The starting design is a 69-residue minibinder that lays its beta sheet against the strands of a cupin from a Gemmatimonadota bacterium. Its contacts are mostly hydrophobic in the middle, with salt bridges around the edges. All structures and binding changes here are computed predictions, not lab measurements.

Target sequence: MAAAREARQNGAAAEAGPDVKRFERPDRRLVFEQGSLEAIKVGGRMIGKGSYGPGWKWSRAAGGGGLPAHVGVVLSGRAKARERAGRETDLLPGDCFHLTTATDLRVVGYRPCEILYVSGVEGLMHKLQRQQ

Starting binder: MEDIKLEKAEKYIEPDGSEVKAYEFSLKDGSKIEVYIDINRKKKKMKVFVLIETKNGVDKIYEKEYKLN

Co-folded model of the target and the binder:
């Protein structure tokens, strides 16, 4: 933690030069009803950003396919994750979450929800692409 | 999906008063992902910062600032 914190303060050497990536120019982009999912490859990893409109839910968008495990951060809006037993967990801006057993994810409220995916975006894209 | 495990979650206050949430995940290949979420309530800003640590060092793979309401 301390070493990574110091790298954060110093701007980390790997950030410089032509390796800058932006979601406005993603390496992959998928558009679907009520949303989009964009991915960039940075530092040997694929990270993503999902933008979902009010009323969006994974179970509808993915056609019944299970929700793959992933790690995300809520950037704006509100979402709920649903577990197999029916319990739901609110996901609010600034929450970092690791979903492994969740069966559904949905936008709540009247505002769009944006989520940064730091792990697992490939599986999400694969399942969503199969429905397009 | 890769096997990923949450190893550490911490909250602390930086010298400038920002509230920081820090998460460390380990990956199957020995790499680590660190997620930092800095919330500055006075400036109404949230900064999200993601690092990957491998045998070759630490790379910043995401950094962006967001406005809070």
């Amino acid at each position: 933690m301390a070493a990574a914190r110091e790298a954060r303060q110093n701007g980390a050497a790997a950030e410089a030069g032509p390796d800058v990536k932006r979601f406005e120019r993603p390496d992959r982009r998928l558009v679907f009803e009520q949303g989009s999912l964009e991915a960039i490859k940075v530092g040997g990893r694929m990270i993503g950003k999902g933008s979902y409109g009010p009323g969006w839910k994974w179970s509808r968008a993915a056609g019944g396919g299970g929700l793959p495990a992933h790690v995300g951060v809520v950037l704006s809006g509100r979402a709920k994750a649903r577990e197999r037993a029916g319990r739901e967990t609110d996901l609010l801006p600034g929450d970092c979450f690791h979903l492994t057993t969740a069966t559904d994810l949905r936008v709540v409220g009247y505002r769009p929800c944006e989520i940064l995916y730091v792990s697992g975006v490939e599986g999400l894209m694969h399942k969503l692409q199969r429905q397009q | 999906m890769e096997d990923i495990k949450l190893e550490k979650a911490e909250k602390y206050i930086e010298p400038d008063g920002s509230e920081v949430k820090a998460y460390e995940f380990s990956l199957k290949d020995g790499s680590k992902i660190e997620v930092y979420i800095d919330i500055n309530r006075k400036k109404k800003k949230m900064k999200v910062f993601v690092l990957i640590e491998t045998k070759n060092g630490v790379d910043k793979i995401y950094e962006k600032e967001y406005k809070l309401n």

Each candidate is made from, and compared with, the best design so far, called the parent sequence. Substitutions always refer to the binder.

The first candidate is I4R+F49W. Binder I4 rests on target V71, while F49 only grazes target R8. The model expects binding to fall. R4 hydrogen-bonds to target S119 and W49 lies against R8, but the V71 contact is gone. Losing that hydrophobic contact may be the cost, though neither substitution is isolated.

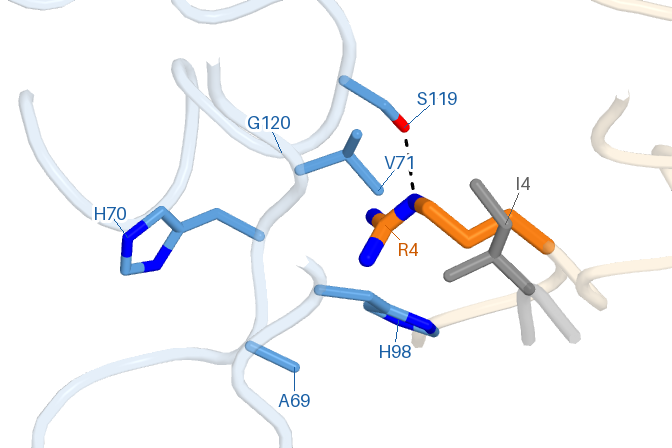
I4R near target V71, H98 and S119, with the old side chain gray, the new one orange and target residues blue. Dashes in these pictures mark polar contacts in a single prediction; the discussion ignores those that don't recur across predictions.

V35E changes a third-strand valine that sits against target V118. Basically, it pushes predicted binding far downward. The model cannot place this binder with confidence, probably because a carboxylate is costly to bury against a nonpolar surface.

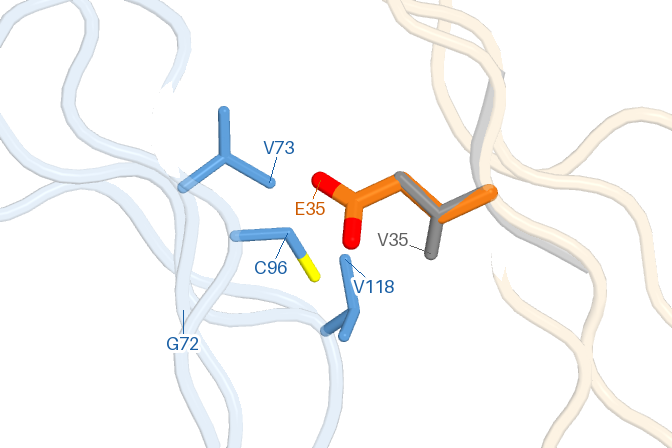
V35E laid onto the earlier pose, near target V73, C96 and V118.

F25M replaces a ring lying across target V71 and C96. With it installed, the binder is predicted to be inferior. M25 keeps V71 and reaches V118 but leaves C96, and binder K21 loses its hydrogen bond to the target G94 backbone. A broad ring likely fills this spot better.

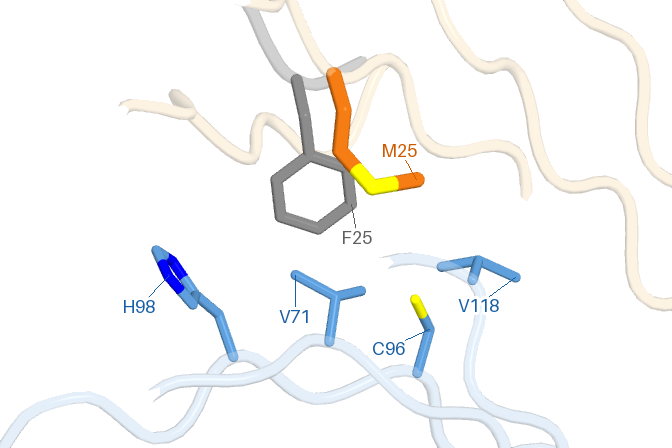
F25M beside target V71, C96 and V118.

In I37F+K64F, the isoleucine contacts target V73 and G94, and the lysine pairs with target E24 while sitting near the like-charged K49. The model expects binding to drop. F37 spreads onto target V74, L75 and P93, F64 finds no lasting partner, and the pose shifts. Crowding at 37 and the lost salt bridge are both plausible causes.

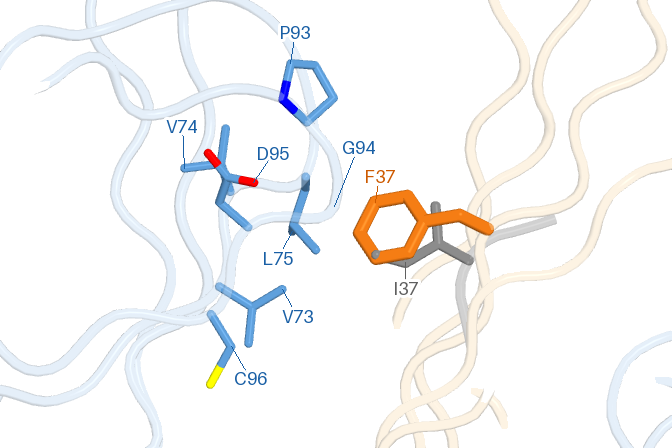
I37F among target V73, V74, L75, P93 and G94.

M1I+E2Q alters the binder's N-terminus, where M1 touches target A69, S119 and G120 and E2 forms a salt bridge with target R45. Basically, the pair pushes computed binding downward. Both new residues only skim the target. Binder D29 picks up R45, which apparently does not make up for the loosened terminus.

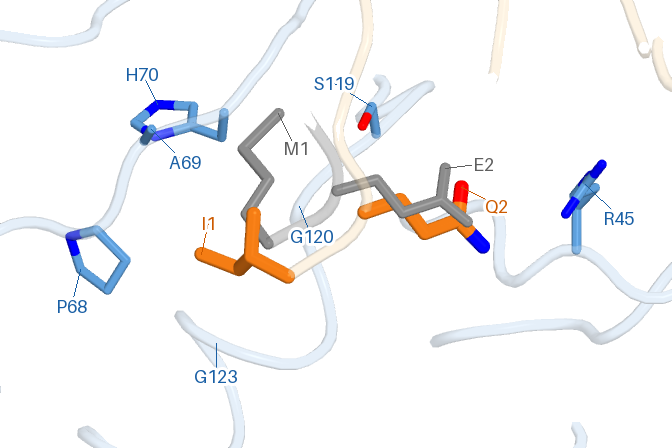
M1I+E2Q near target R45, A69, S119 and G120.

D59V changes a fifth-strand aspartate with no consistent target contact. With it installed, the binder is predicted to be superior, and it becomes the parent sequence. V59 lightly brushes target A12, E15, D19, V42 and G43. Removing a negative charge near acidic residues may help, as may valine's preference for strands.

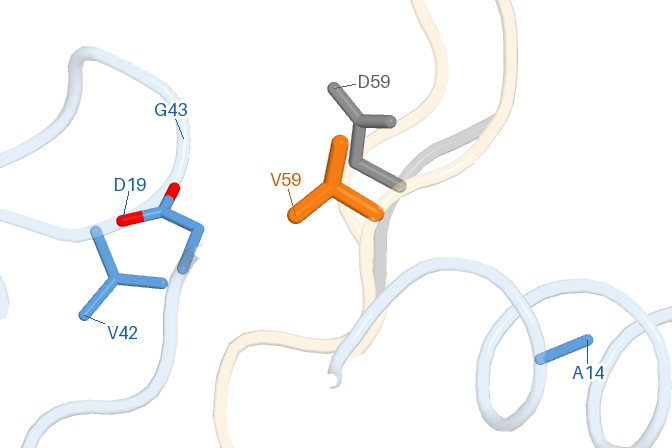
D59V near target D19, V42 and G43.

V59A trims that valine, with its light contacts around target D19 and V42. The model expects binding to fall sharply. A59 only grazes target A12 and A16. Since alanine is also uncharged, removing the aspartate is probably not the whole story, and valine's branched shape seems to matter.

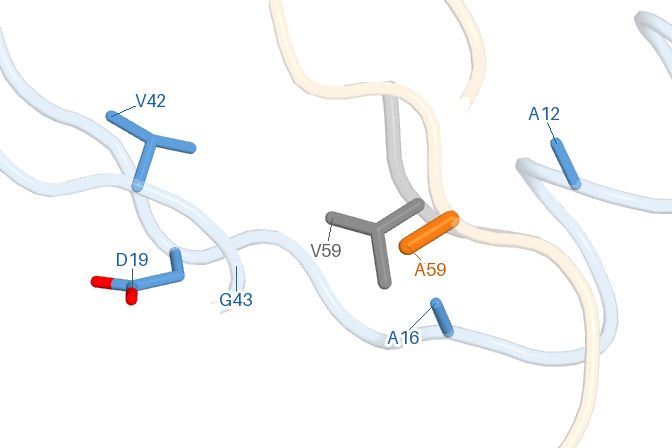
V59A near target A12, A16, D19 and V42.

F49I+V59A combines the same trim with a change to F49, which now lies against target Q9. Basically, this pushes predicted binding downward. I49 keeps Q9 and binder L51 joins it there, while A59 hardly reaches the target. The drop is smaller than with V59A alone, so I49 may compensate in part.

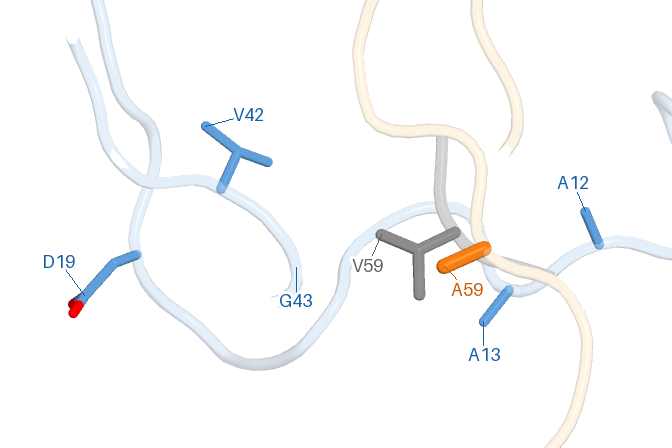
V59A near target A12, A13, D19 and V42.

Next is Y12F+I37Y. Binder Y12 touches target A2 and hydrogen-bonds to R5, while I37 sits on target V73 and G94. With both installed, the binder is modelled as far inferior. F12 moves to target M1, Y37 trades V73 for V74 and a hydrogen bond to its backbone, and the shifted pose pulls binder I4 and F25 off target V71. A ring at 37 is again suspect, though not tested alone.

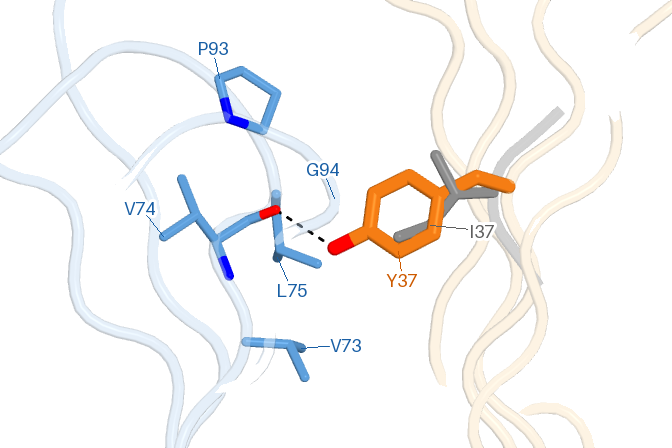
I37Y near target V73, V74 and G94, with the old binder laid onto the new pose.

E2F replaces the glutamate that pairs with target R45 and hydrogen-bonds to S119. The model expects binding to fall steeply. F2 makes no stable contact, so the likely explanation is that polar interactions are lost with nothing in return.

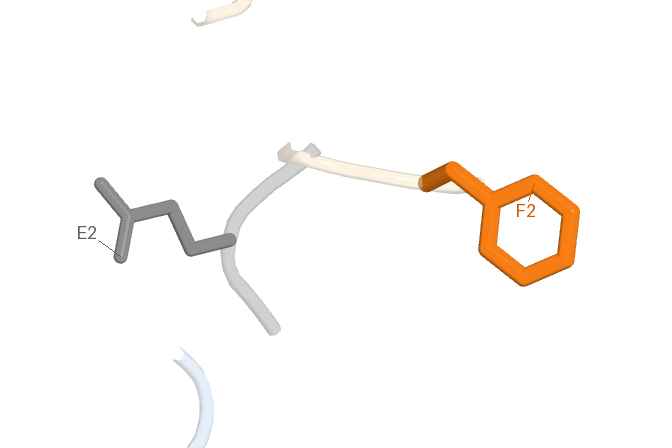
E2F with the old binder laid onto the new pose and no target residue close enough to draw.

I37L swaps the isoleucine on target V73 and G94 for its isomer. Basically, that pushes expected binding far downward. L37 keeps G94 but loses V73, and the pose shifts, separating binder E2 from target R45 and binder I4 from target V71. Size is unchanged, so isoleucine's beta-branched shape is probably what fits, which would also account for the trouble with both rings.

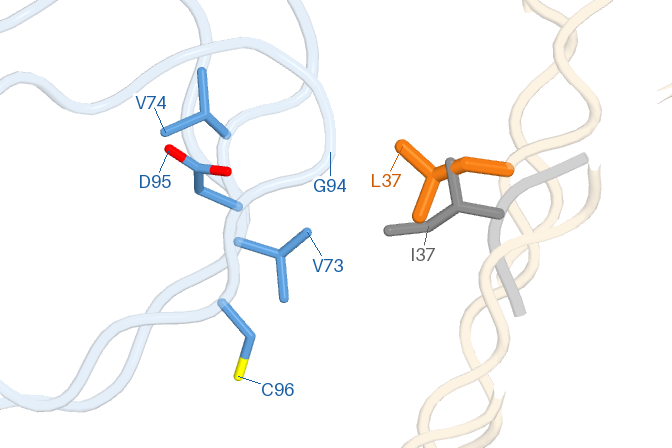
I37L beside target V73, G94 and C96.

In Y23P+L51F, the tyrosine contacts target C96 and the leucine contacts target R8. With these installed, the binder is predicted to be about equivalent, and the parent sequence stays. P23 still touches C96, and F51 meets target A4 and A7. Proline usually disturbs a strand, so opposing effects could be cancelling.

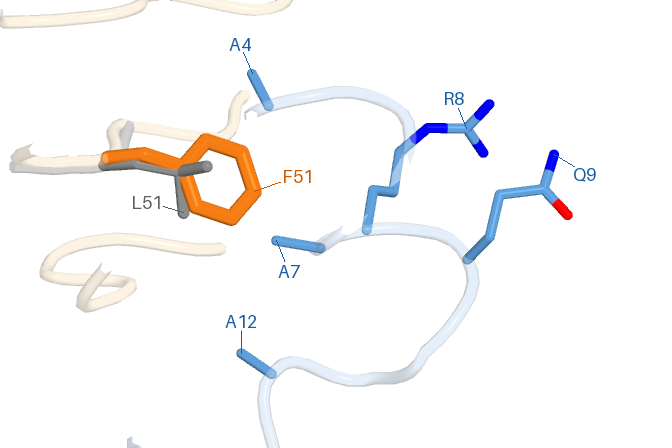
L51F near target A4, A7 and R8.

Y62M changes a loop tyrosine nestled against target F23 and L116. The model expects binding to fall a long way. M62 touches target L75 instead, and the binder shifts. Leaving the F23 and L116 patch uncovered is the likely cost.

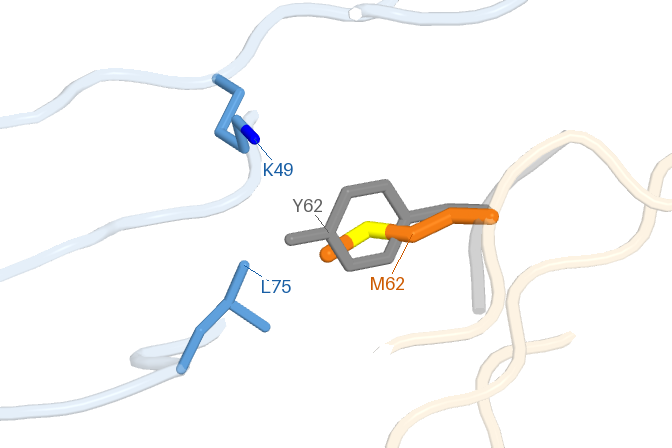
Y62M near target K49 and L75, with the old binder laid onto the new pose.

V48H alters a fourth-strand valine resting on target V73 and L75. Basically, it pushes modelled binding downward. H48 hydrogen-bonds to the L75 backbone but gives up V73, and the pose moves. A larger, polar ring seems a poor match for this nonpolar spot.

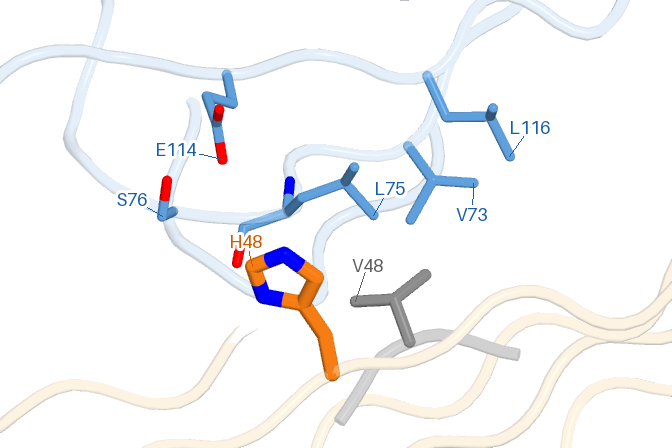
V48H beside target V73, L75 and L116.

E14D+F25P changes the glutamate paired with target R5 and the ring on target V71 and C96. With both installed, the binder is predicted to be inferior. The shorter D14 scarcely reaches R5, and although P25 keeps both neighbors, the pose shifts. Either could be responsible, since proline also removes a backbone hydrogen-bond donor from the strand.

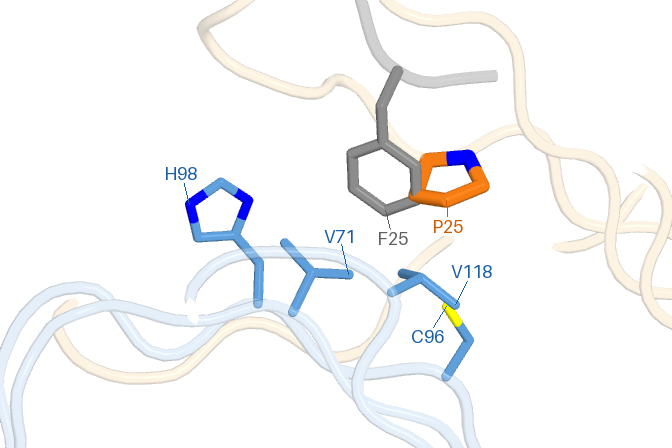
F25P near target V71, C96 and V118.

Y12F+L51F brings together substitutions tried separately in other pairs, at the tyrosine on target A2 and R5 and the leucine on target R8. The model expects binding to rise, and this becomes the parent sequence. F12 touches target M1, F51 spans target R8, Q9 and A12, and binder F49 and V58 gain contacts with R5 and R8. Broader packing along the target's N-terminal helix may explain it, but the credit cannot be divided.

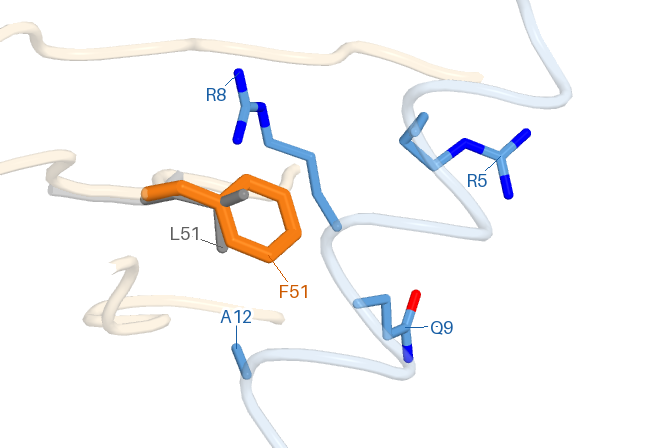
L51F beside target R5, R8, Q9 and A12.

In E34D+E63L, binder E34 has a salt bridge with target R8, and E63 hydrogen-bonds to target Q9. Basically, the pair pushes predicted binding upward, giving a new parent sequence. D34 loses touch with the target, while L63 settles against target F23, L75 and L116 as the pose shifts. Leucine plausibly suits the patch that Y62 covered earlier, although the substitutions were only tried together.

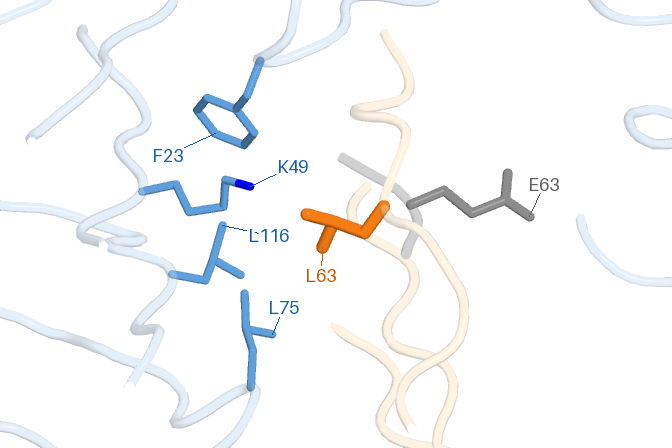
E63L near target F23, L75 and L116, with the old binder laid onto the new pose.

K21E+Y36F changes two hydrogen-bonding residues: binder K21 bonds to the target G94 backbone, and Y36 to the backbone of target M1 and R5. With both installed, the binder is modelled as roughly equivalent, so neither is kept. E21 only brushes G94, and F36 lies along target A4, R5 and R8. That packing, plus a new salt bridge from binder E10 to R5, may offset the lost bonds.

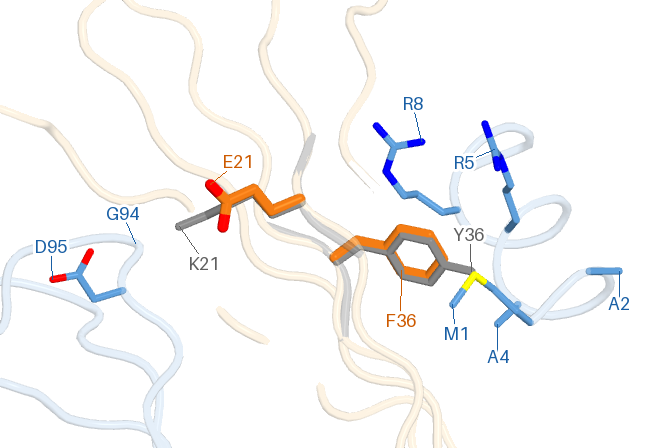
Y36F and K21E near target A4, R5, R8 and G94.

M1S+N69E changes both ends of the binder, where M1 grazes target A69 and N69 grazes target R111. The model expects binding to hold, and the parent sequence stays. S1 has no regular contact, and E69 forms a salt bridge with R111. An exposed ion pair at a chain end probably adds little, and binder E14 meanwhile loses its bridge to target R5.

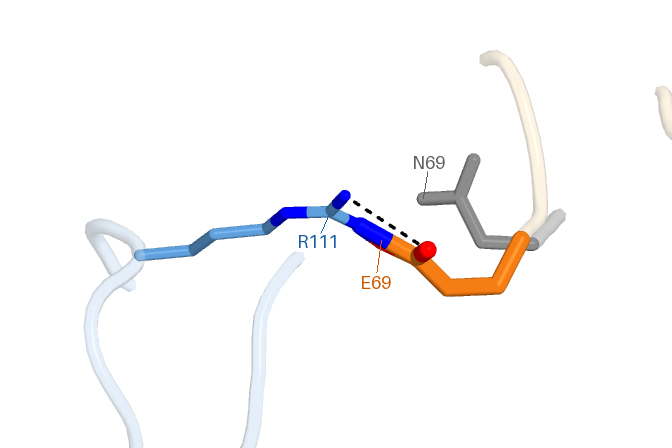
N69E beside target R111.

The best design overall carries Y12F+E34D+L51F+D59V+E63L. It has a confidently modelled interface and is predicted to bind far better than the start.

Final binder: MEDIKLEKAEKFIEPDGSEVKAYEFSLKDGSKIDVYIDINRKKKKMKVFVFIETKNGVVKIYLKEYKLN

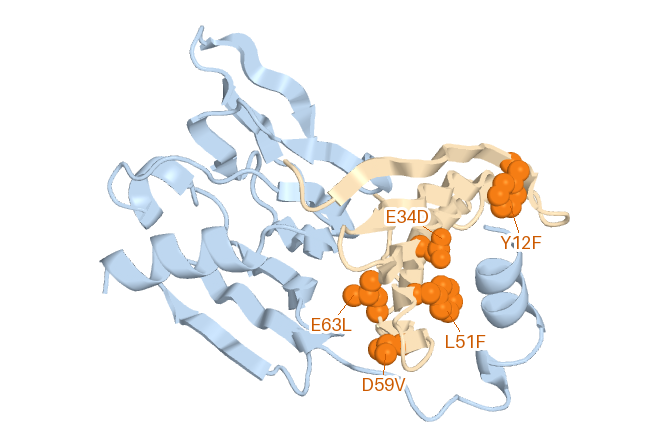
The final complex, with the target pale blue, the binder pale orange and side chains that differ from the start as orange spheres.

For this target, the predictions favor closely fitted hydrophobic side chains over the patch formed by V71, V73, L75, C96 and V118. On the binder, that means isoleucine at 37, valine at 35 and 48, and phenylalanine at 25, with isoleucine probably preferable at 4. They also favor covering target F23 and L116, first with binder Y62 and finally with L63.

Valine is the favored residue at binder 59, in a stretch where binder K60 and Y62 end up making backbone hydrogen bonds with target D19 and K21. Phenylalanines at binder 12 and 51 are favored as a pair, with F51 against the target's N-terminal helix.

Polar contacts depend more on context. Binder E2 matters in the earlier pose but is not among the final design's main contacts, and E14's bridge to target R5 comes and goes. The predictions argue against burying charge in the central patch, reshaping position 37, shrinking position 59, or trading a good hydrophobic fit for an extra hydrogen bond.